The site on this target poses a mixed chemical problem. Much of it is a helical face with small and greasy side chains, which reward close nonpolar contact but offer little to hold a charge. Beside it runs a proline-rich loop whose backbone can hydrogen-bond, and further along, arginines and a histidine call for polar or acidic partners. A binder has to satisfy all three without spoiling one to serve another.

The target is a DUF86 domain-containing protein from Pseudomonadota, and the binder is a minibinder of 76 residues.

Target sequence: MRADAKDAGHLWDMLESARETRQLLHGYTLGKLLADARTRRALERTLEVLGEAANRVSVPMREAQPRIPWAKIIGQRNVIAHGYAVIDHSRLYRTVTEDVPGLIAELEQIVKALETDPE

Starting binder sequence: NLEEYKKLAEEGLEEFKKLMKEAGIYSEKIEKDGEEQIKLLLINAPYYSKEKFKRELKELIEELAYIKFVEYKKKQ

The predicted pose of the binder on its target:
Amino acid sequence: MRADAKDAGHLWDMLESARETRQLLHGYTLGKLLADARTRRALERTLEVLGEAANRVSVPMREAQPRIPWAKIIGQRNVIAHGYAVIDHSRLYRTVTEDVPGLIAELEQIVKALETDPE
Amino acid sequence: NLEEYKKLAEEGLEEFKKLMKEAGIYSEKIEKDGEEQIKLLLINAPYYSKEKFKRELKELIEELAYIKFVEYKKKQ
């Protein structure tokens, strides 16, 4: 992956942000999230950072990592970044509860492989 | 199979284009942006059930159309 020196950093940023979303929502129901404006804004920011990092990963790297839900996490960043809509926090909650655990597992494997197989 | 997902994706792109044309904001750049996002979704297709793929495609098209419409209105 010849443009991949920058990709490793972006993947690390994705992993860090993904872990943070899990920490933010630890012990949260959707109802608790909807009642907690500070946590909602923190979640929005963290998902925006996650999606921005994903958007900076090269096309070849994204194609090589087909289990990562690139369209969803980049698409959610686009919705958040435009700041014009009532953000659907139930969709954001579902992303963190349903998709992010698998994303973290995939990112951990990818980062580990990059550290142990340099070229 | 992948061909079925590709057909669904092609239908989704046509629906997106139709929405943009009906809203009066269609452009080749908007179509290309839609194509790129749908291509990202196709990467996941081997790992999704048909029903999950259809759901994700529908949500993607709705979100993208909404974003493009809001972007257009901000320019007005």
């Amino acid at each position: 992956m010849r443009a991949d020196a920058k990709d490793a950093g972006h993947l690390w940023d994705m992993l860090e942000s993904a872990r943070e979303t899990r920490q933010l929502l630890h012990g949260y129901t959707l109802g608790k999230l909807l009642a907690d404006a500070r946590t909602r804004r923190a979640l929005e920011r963290t998902l925006e950072v996650l999606g921005e990092a994903a958007n900076r990963v090269s096309v070849p790297m994204r194609e090589a990592q087909p289990r990562i839900p690139w369209a969803k996490i980049i698409g959610q960043r686009n919705v958040i970044a435009h700041g014009y809509a009532v953000i659907d926090h139930s969709r954001l909650y579902r992303t963190v509860t349903e998709d992010v655990p698998g994303l973290i597992a995939e990112l951990e494997q990818i980062v580990k492989a990059l550290e142990t197989d340099p070229e | 199979n992948l061909e079925e997902y590709k057909k669904l994706a092609e239908e989704g792109l046509e629906e997106f284009k139709k929405l943009m044309k009906e809203a009066g904001i269609y452009s080749e750049k908007i179509e290309k942006d839609g194509e790129e996002q749908i291509k990202l979704l196709l990467i996941n297709a081997p790992y999704y059930s048909k029903e999950k793929f259809k759901r994700e495609l529908k949500e993607l098209i709705e979100e993208l159309a909404y974003i493009k419409f809001v972007e257009y209105k901000k320019k007005q």

The structures here are modelled, and whether a replacement helps, hurts or does nothing for binding is judged by computation, not by experiment. On the target, the greasy patch centers on A71, I74 and V79, with W70 close by. The loop spans Q65 to P69, and the polar end includes H82 and R91. The starting binder meets the patch and loop mainly with helix 2, and the polar end with helix 3. Each mutant below is compared with the incumbent, the best design so far.

## Mutant 1: E63Q

Binder residue E63 sits on helix 3, where it packs against target V79 and forms a salt bridge with target R91. The replacement keeps a similar size but removes the negative charge.

What is modeled in this case is E63Q, and it appears to leave predicted binding about the same. The incumbent stays. Q63 still packs on V79 but no longer has the salt bridge. The likely reading is that the contact with V79 matters more here than the charge does.

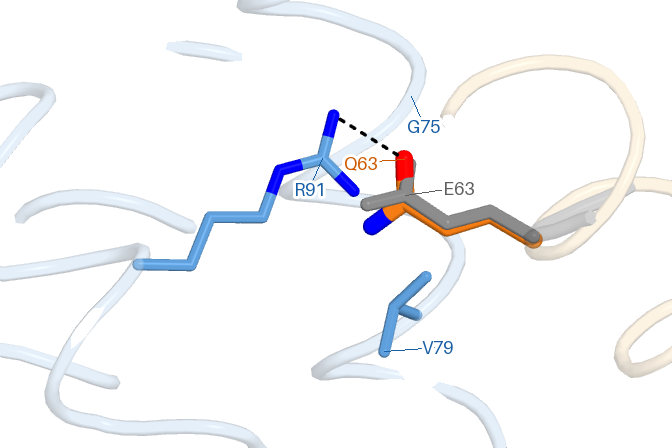
E63Q on the binder, with the old side chain in gray, the new one in orange, and target residues G75, V79 and R91 in blue. Each close-up shows one of several predicted models, with close polar atoms joined by dashes; the text counts only contacts that most of the models share.

## Mutant 2: L40E

L40 lies on helix 2 and packs on target A71. The replacement puts a negatively charged side chain where a nonpolar one was.

Per the run, L40E appears to compromise predicted binding, a plain loss, so the incumbent stays. The model gives no dependable placement for E40, so its contacts can't be read. A probable cause is that a charged group is poorly suited to the nonpolar surface around A71.

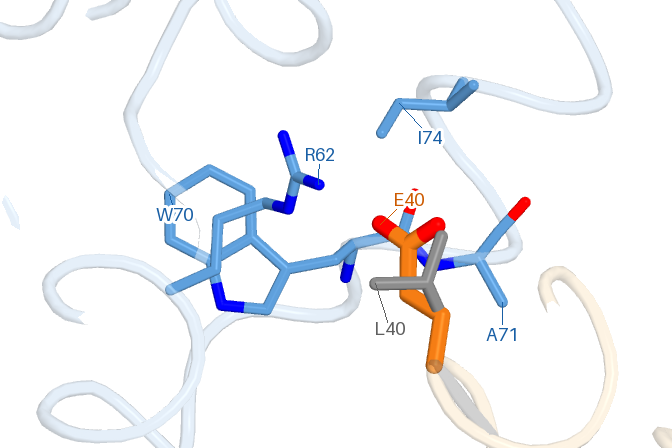
L40E laid onto the earlier design's pose, with target residues R62, W70, A71 and I74.

## Mutant 3: Y47I with I67V

Two replacements arrive together. Y47, in the loop after helix 2, packs on target P66 and R67. I67, on helix 3, packs on target N78, V79 and H82. The first swaps an aromatic side chain for a smaller aliphatic one; the second trims an aliphatic side chain slightly.

With Y47I and I67V, this binder is predicted to grip the target better, and the pair becomes the new incumbent. I47 keeps both contacts of the old tyrosine, while V67 keeps V79 and H82 but gives up N78. Elsewhere, L40 gains I74, L41 gains A71, and I43 trades P66 for R62, while E71 loses its hydrogen bond to H82. The gain may come from the fuller nonpolar contact of helix 2, but the two replacements are never separated, so neither can be credited.

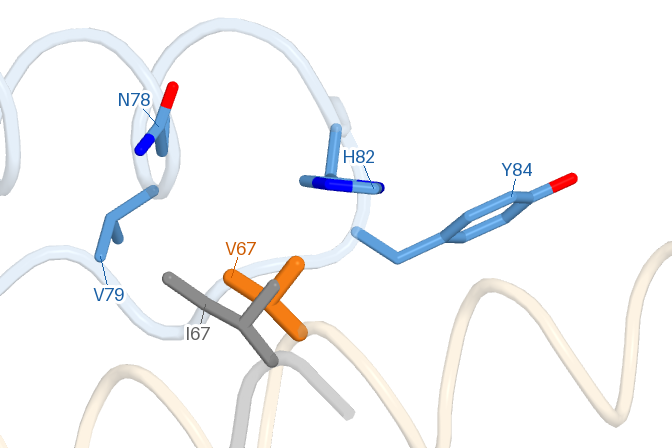
I67V on binder helix 3, with target residues N78, V79, H82 and Y84.

## Mutant 4: N44Y with Y48M

N44, on helix 2, makes a hydrogen bond to the backbone of target P66 and I68 and also packs on P69. Y48, in the following loop, makes only slight contact with P69. The pair puts a large aromatic side chain at 44 and a flexible nonpolar one at 48.

What is modeled in this case is N44Y with Y48M, and together they appear to impair predicted binding severely. The incumbent stays. Neither new side chain has a position that can be trusted. Losing the small amide of N44 is a plausible cause, though this mutant alone can't rule out a part for Y48M.

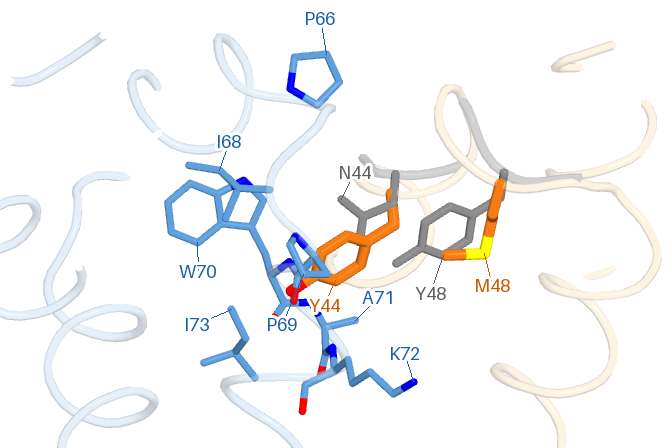
N44Y and Y48M laid onto the earlier design's pose, with target residues P66, I68, P69, W70, A71, K72 and I73.

## Mutant 5: L40W with V67S

L40 now packs on target R62, A71 and I74, and V67 packs on V79 and H82. One replacement greatly enlarges a nonpolar side chain on helix 2; the other makes a nonpolar side chain on helix 3 small and polar.

Per the run, L40W with V67S appears to compromise predicted binding by a wide margin, and the incumbent stays. No reliable contacts can be assigned to either new residue. Tryptophan may be too bulky beside A71, and serine offers less nonpolar surface to V79, but the share each has in the loss is unknown.

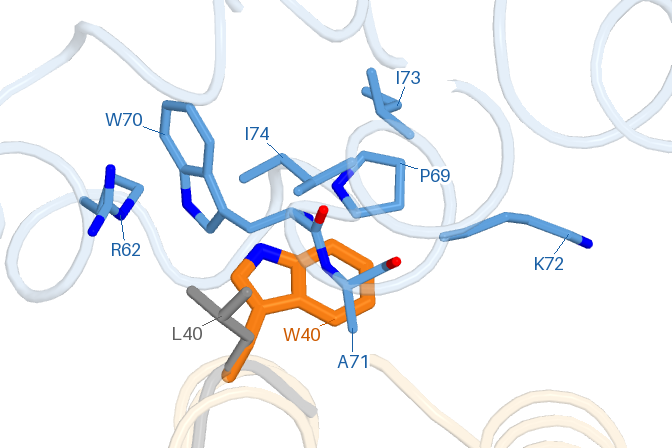
L40W laid onto the earlier design's pose, with target residues R62, P69, W70, A71, K72, I73 and I74.

## Mutant 6: L41V

L41, the neighbor of L40 on helix 2, packs on target A71. Valine is also nonpolar, but shorter and branched closer to the backbone.

With L41V, this binder is predicted to grip the target far worse, and the incumbent stays. The modelled position of V41 is too uncertain to interpret. Since the polarity barely changes, the lost length is the likelier trouble, though the size of the drop is surprising for so mild a replacement.

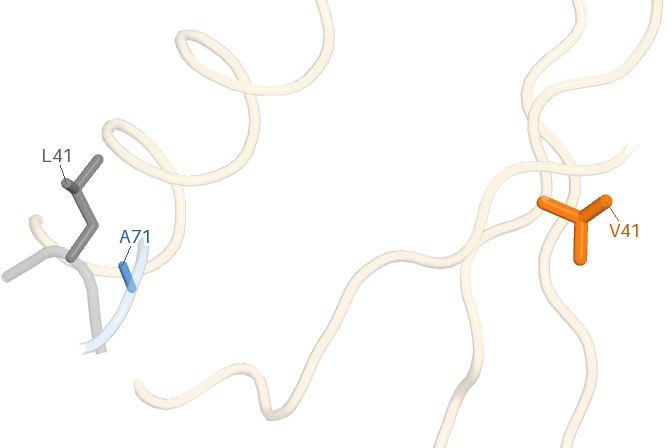
L41V laid onto the earlier design's pose, with target residue A71.

## Mutant 7: K74W

K74, near the end of helix 3, makes a hydrogen bond to the backbone of target H82 and packs on Y84. The replacement exchanges a long, positively charged side chain for a bulky aromatic one.

What is modeled in this case is K74W, and it appears to impair predicted binding heavily. The incumbent stays. W74 can't be placed with any assurance. Tryptophan could in principle stack near Y84, but it lacks lysine's charge and slender reach, which probably counts against it.

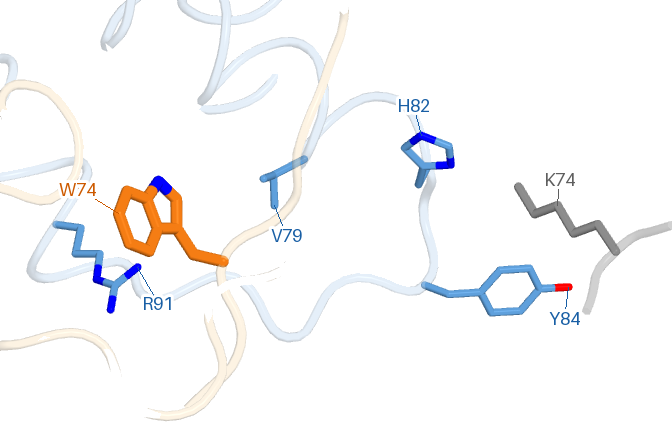
K74W laid onto the earlier design's pose, with target residues V79, H82, Y84 and R91.

## Mutant 8: L40R

This returns to L40, which packs on target R62, A71 and I74. Arginine is long enough to reach past the patch, but it carries a positive charge.

Per the run, L40R appears to compromise predicted binding badly, so the incumbent stays. The model doesn't fix R40 in a believable position. The charge is ill-matched to A71 and I74, and target R62, also positive, would likely repel it.

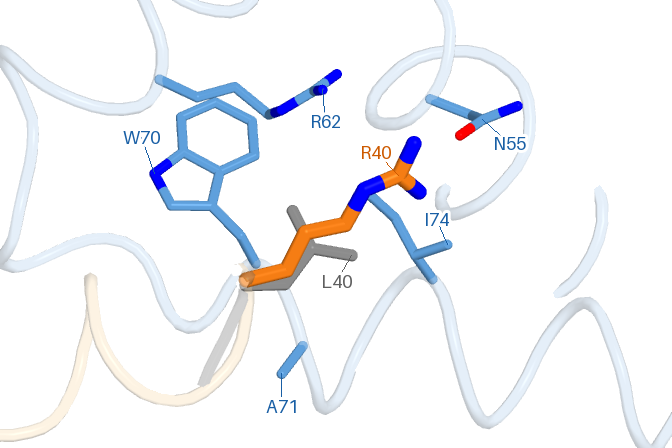
L40R laid onto the earlier design's pose, with target residues N55, R62, W70, A71 and I74.

## Mutant 9: L41R with E59P

L41 packs on target A71. E59, on helix 3, packs on target R91 and forms a salt bridge with R94. The first replacement brings charge to the nonpolar patch; the second removes an acid and puts proline in the middle of a helix.

With L41R and E59P, this binder is predicted to grip the target far worse, and the incumbent stays. Neither new residue can be located with confidence. Proline tends to disrupt helices, and arginine suits A71 poorly, so either could be to blame; the test doesn't separate them.

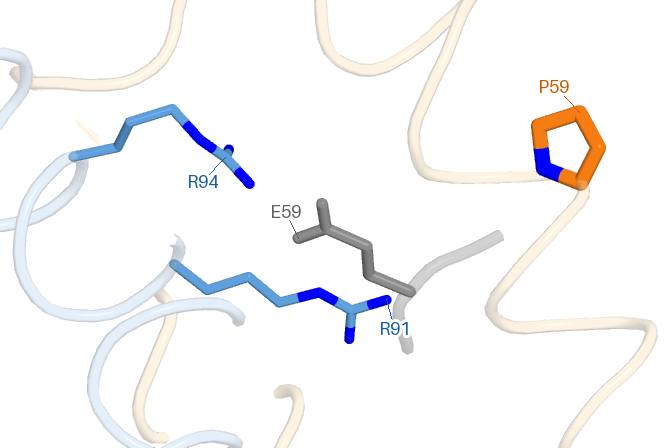
E59P laid onto the earlier design's pose, with target residues R91 and R94.

## Mutant 10: Q37M

Q37 lies on helix 2, one turn before L41, and only grazes target A71, I74 and N78. The replacement is of similar length but nonpolar and flexible.

What is modeled in this case is Q37M, and it appears to enhance predicted binding greatly. It becomes the new incumbent. M37 now packs firmly on A71 and I74. A nonpolar side chain probably suits these two neighbors better than glutamine's polar amide.

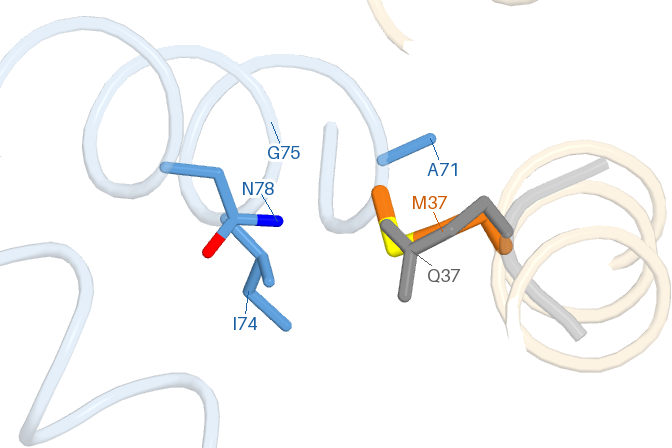
Q37M on binder helix 2, with target residues A71, I74, G75 and N78.

## Mutant 11: M37H

The same position is changed again, starting from M37 and its packing on target A71 and I74. Histidine brings a compact, polar ring.

Per the run, M37H appears to compromise predicted binding strongly, and the incumbent keeps its methionine. H37 has no modelled position firm enough to describe. The polar ring is likely a weaker match for this greasy spot than methionine.

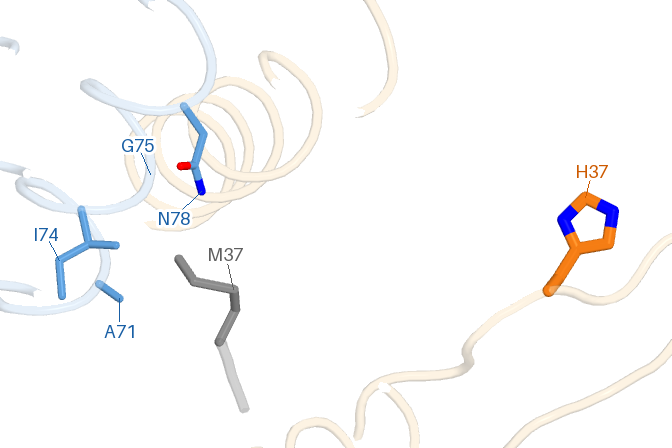
M37H laid onto the earlier design's pose, with target residues A71, I74, G75 and N78.

## Mutant 12: E59Q

In the incumbent, E59 forms a salt bridge with target R91. Glutamine keeps the length but drops the charge.

With E59Q, this binder is predicted to grip the target worse, a plain loss, and the incumbent stays. Q59 still packs on R91, but the salt bridge is gone, and K74 loses its hydrogen bond to the backbone of H82. The missing negative charge beside an arginine is a reasonable explanation.

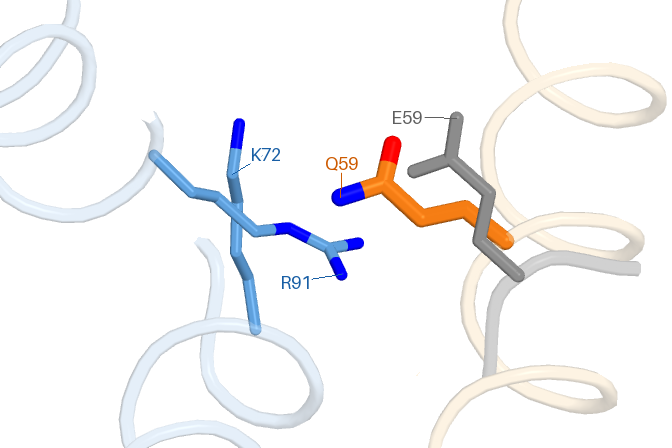
E59Q on binder helix 3, with target residues K72 and R91.

## Mutant 13: I30V

I30 is on helix 2 but has no steady contact with the target. The replacement trims one nonpolar side chain to another.

What is modeled in this case is I30V, and it appears to leave predicted binding about the same. The incumbent stays. V30 has no steady target contact either, which fits a small nonpolar change away from the interface.

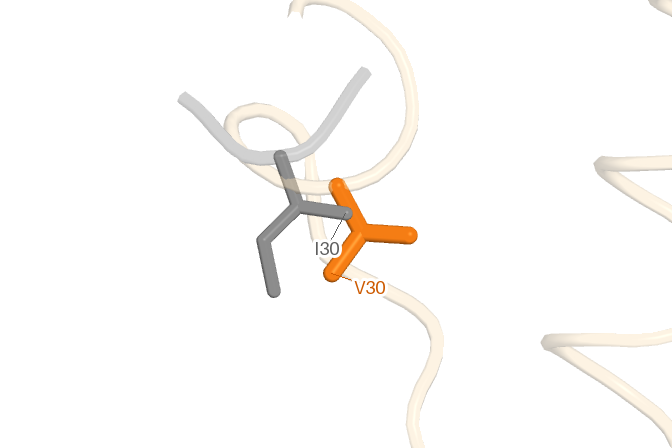
I30V on binder helix 2, where no target residue is close enough to be drawn.

## Mutant 14: A23K

A23, on helix 1, also has no steady contact with the target. Lysine adds length and a positive charge.

Per the run, A23K appears to boost predicted binding, a plain gain, and it becomes the new incumbent. K23 makes no steady target contact, so the contacts don't explain the improvement.

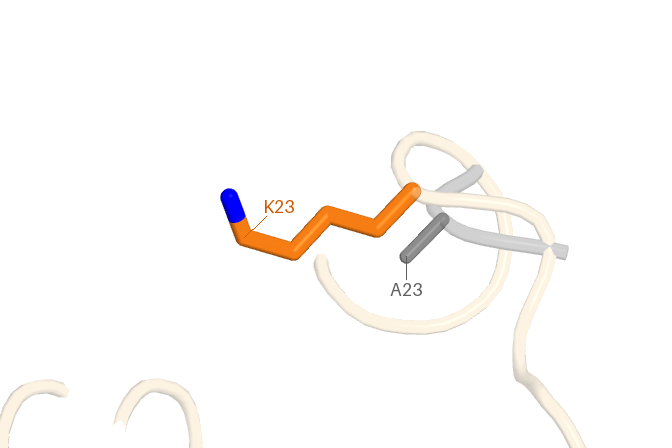
A23K on binder helix 1, where no target residue is close enough to be drawn.

## Mutant 15: E59D with F69L

By now E59 makes only slight contact with target R91, and F69, also on helix 3, has no steady target contact. Aspartate keeps the negative charge on a shorter side chain; leucine replaces an aromatic side chain with an aliphatic one.

With E59D and F69L, this binder is predicted to grip the target about the same, and the incumbent stays. Neither D59 nor L69 has a steady target contact. Keeping the acid may be why position 59 tolerates this change, although the pair is only tested together.

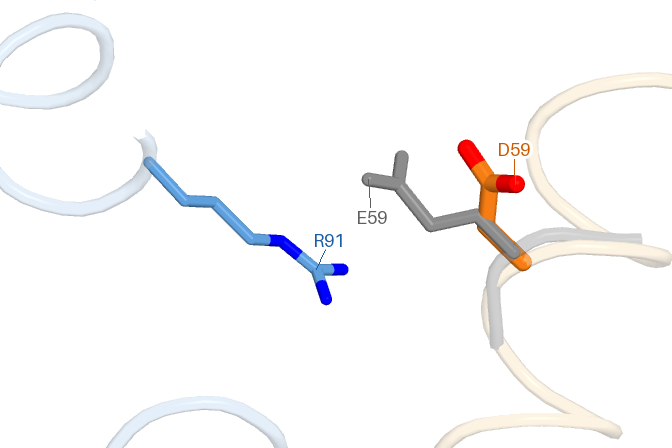
E59D on binder helix 3, with target residue R91.

## Mutant 16: N44F

N44 still makes its hydrogen bond to the backbone of target P66 and I68. Here it is replaced alone, by a large aromatic side chain with no hydrogen-bonding group.

What is modeled in this case is N44F, and it appears to impair predicted binding severely. The incumbent stays. F44 gets no trustworthy placement. Phenylalanine can't replace the side-chain hydrogen bond, and its bulk may also be unwelcome.

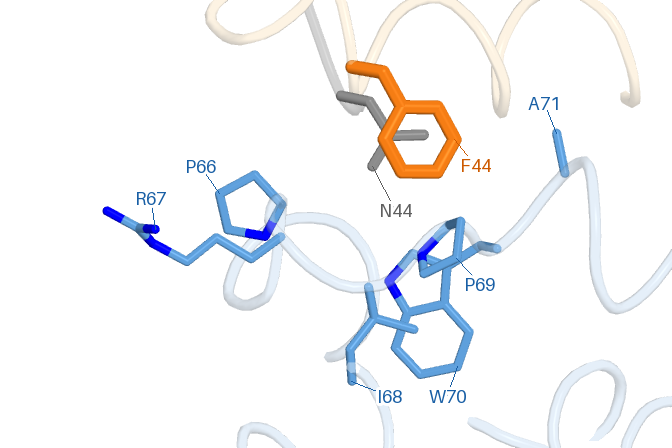
N44F on binder helix 2, with target residues P66, R67, I68, P69, W70 and A71.

## Mutant 17: L41M

L41 packs on target A71. Methionine is nonpolar too, but longer, unbranched and more flexible.

Per the run, L41M appears to compromise predicted binding, a plain loss, and the incumbent stays. M41 still packs on A71, but neighboring L40 loses its contacts with W70 and I74. The different shape at 41 may disturb how L40 sits.

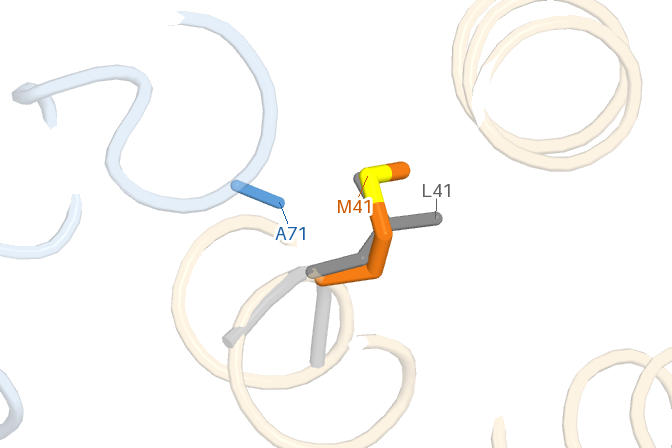
L41M on binder helix 2, with target residue A71.

## The design that stands

The overall best is the incumbent after A23K. It carries A23K, Q37M, Y47I and I67V, and its predicted binding is far better than that of the starting design.

Final binder sequence: NLEEYKKLAEEGLEEFKKLMKEKGIYSEKIEKDGEEMIKLLLINAPIYSKEKFKRELKELIEELAYVKFVEYKKKQ

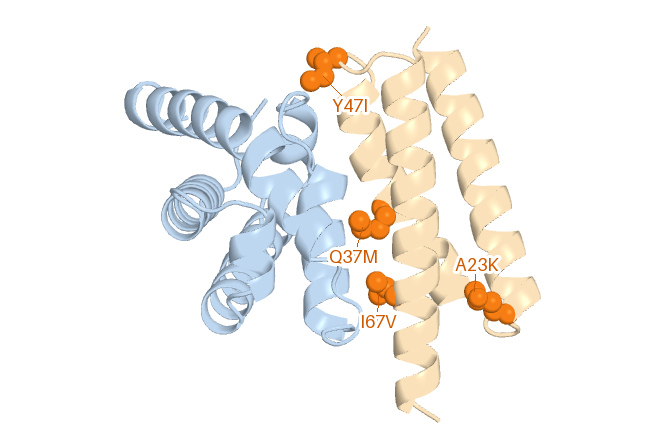
The whole final complex, with the target in pale blue, the binder in pale orange, and the side chains that differ from the start as orange spheres.

## What this target wants from a binder

The predictions favor a nonpolar strip on binder helix 2, facing target A71 and I74. Position 37 wants a flexible nonpolar side chain: methionine does far better than glutamine or histidine. Position 40 favors leucine; glutamate and arginine each lose there, and tryptophan loses in a pair. Position 41 is just as particular, since even valine and methionine fall short, so being nonpolar is not enough.

Next to that strip, position 44 favors asparagine, whose side chain hydrogen-bonds to the backbone of the target's loop at P66 and I68. Large aromatics are best avoided there. Isoleucine at 47 and valine at 67 belong to a favorable pair, but their separate value is unknown.

On helix 3, the predictions favor an acid at position 59 near target R91. Glutamine loses there, while aspartate is tolerated alongside F69L. Position 63 is more forgiving, as glutamine does about as well as glutamate while still packing on V79. Lysine at 74, which hydrogen-bonds to the backbone of H82, is worth keeping in preference to tryptophan.

Away from the interface, I30V changes little, while A23K helps for reasons the contacts don't show. The safest course for the next design is to protect the leucines at 40 and 41 and the asparagine at 44, keep charge off the A71 patch, and test paired replacements singly before relying on either.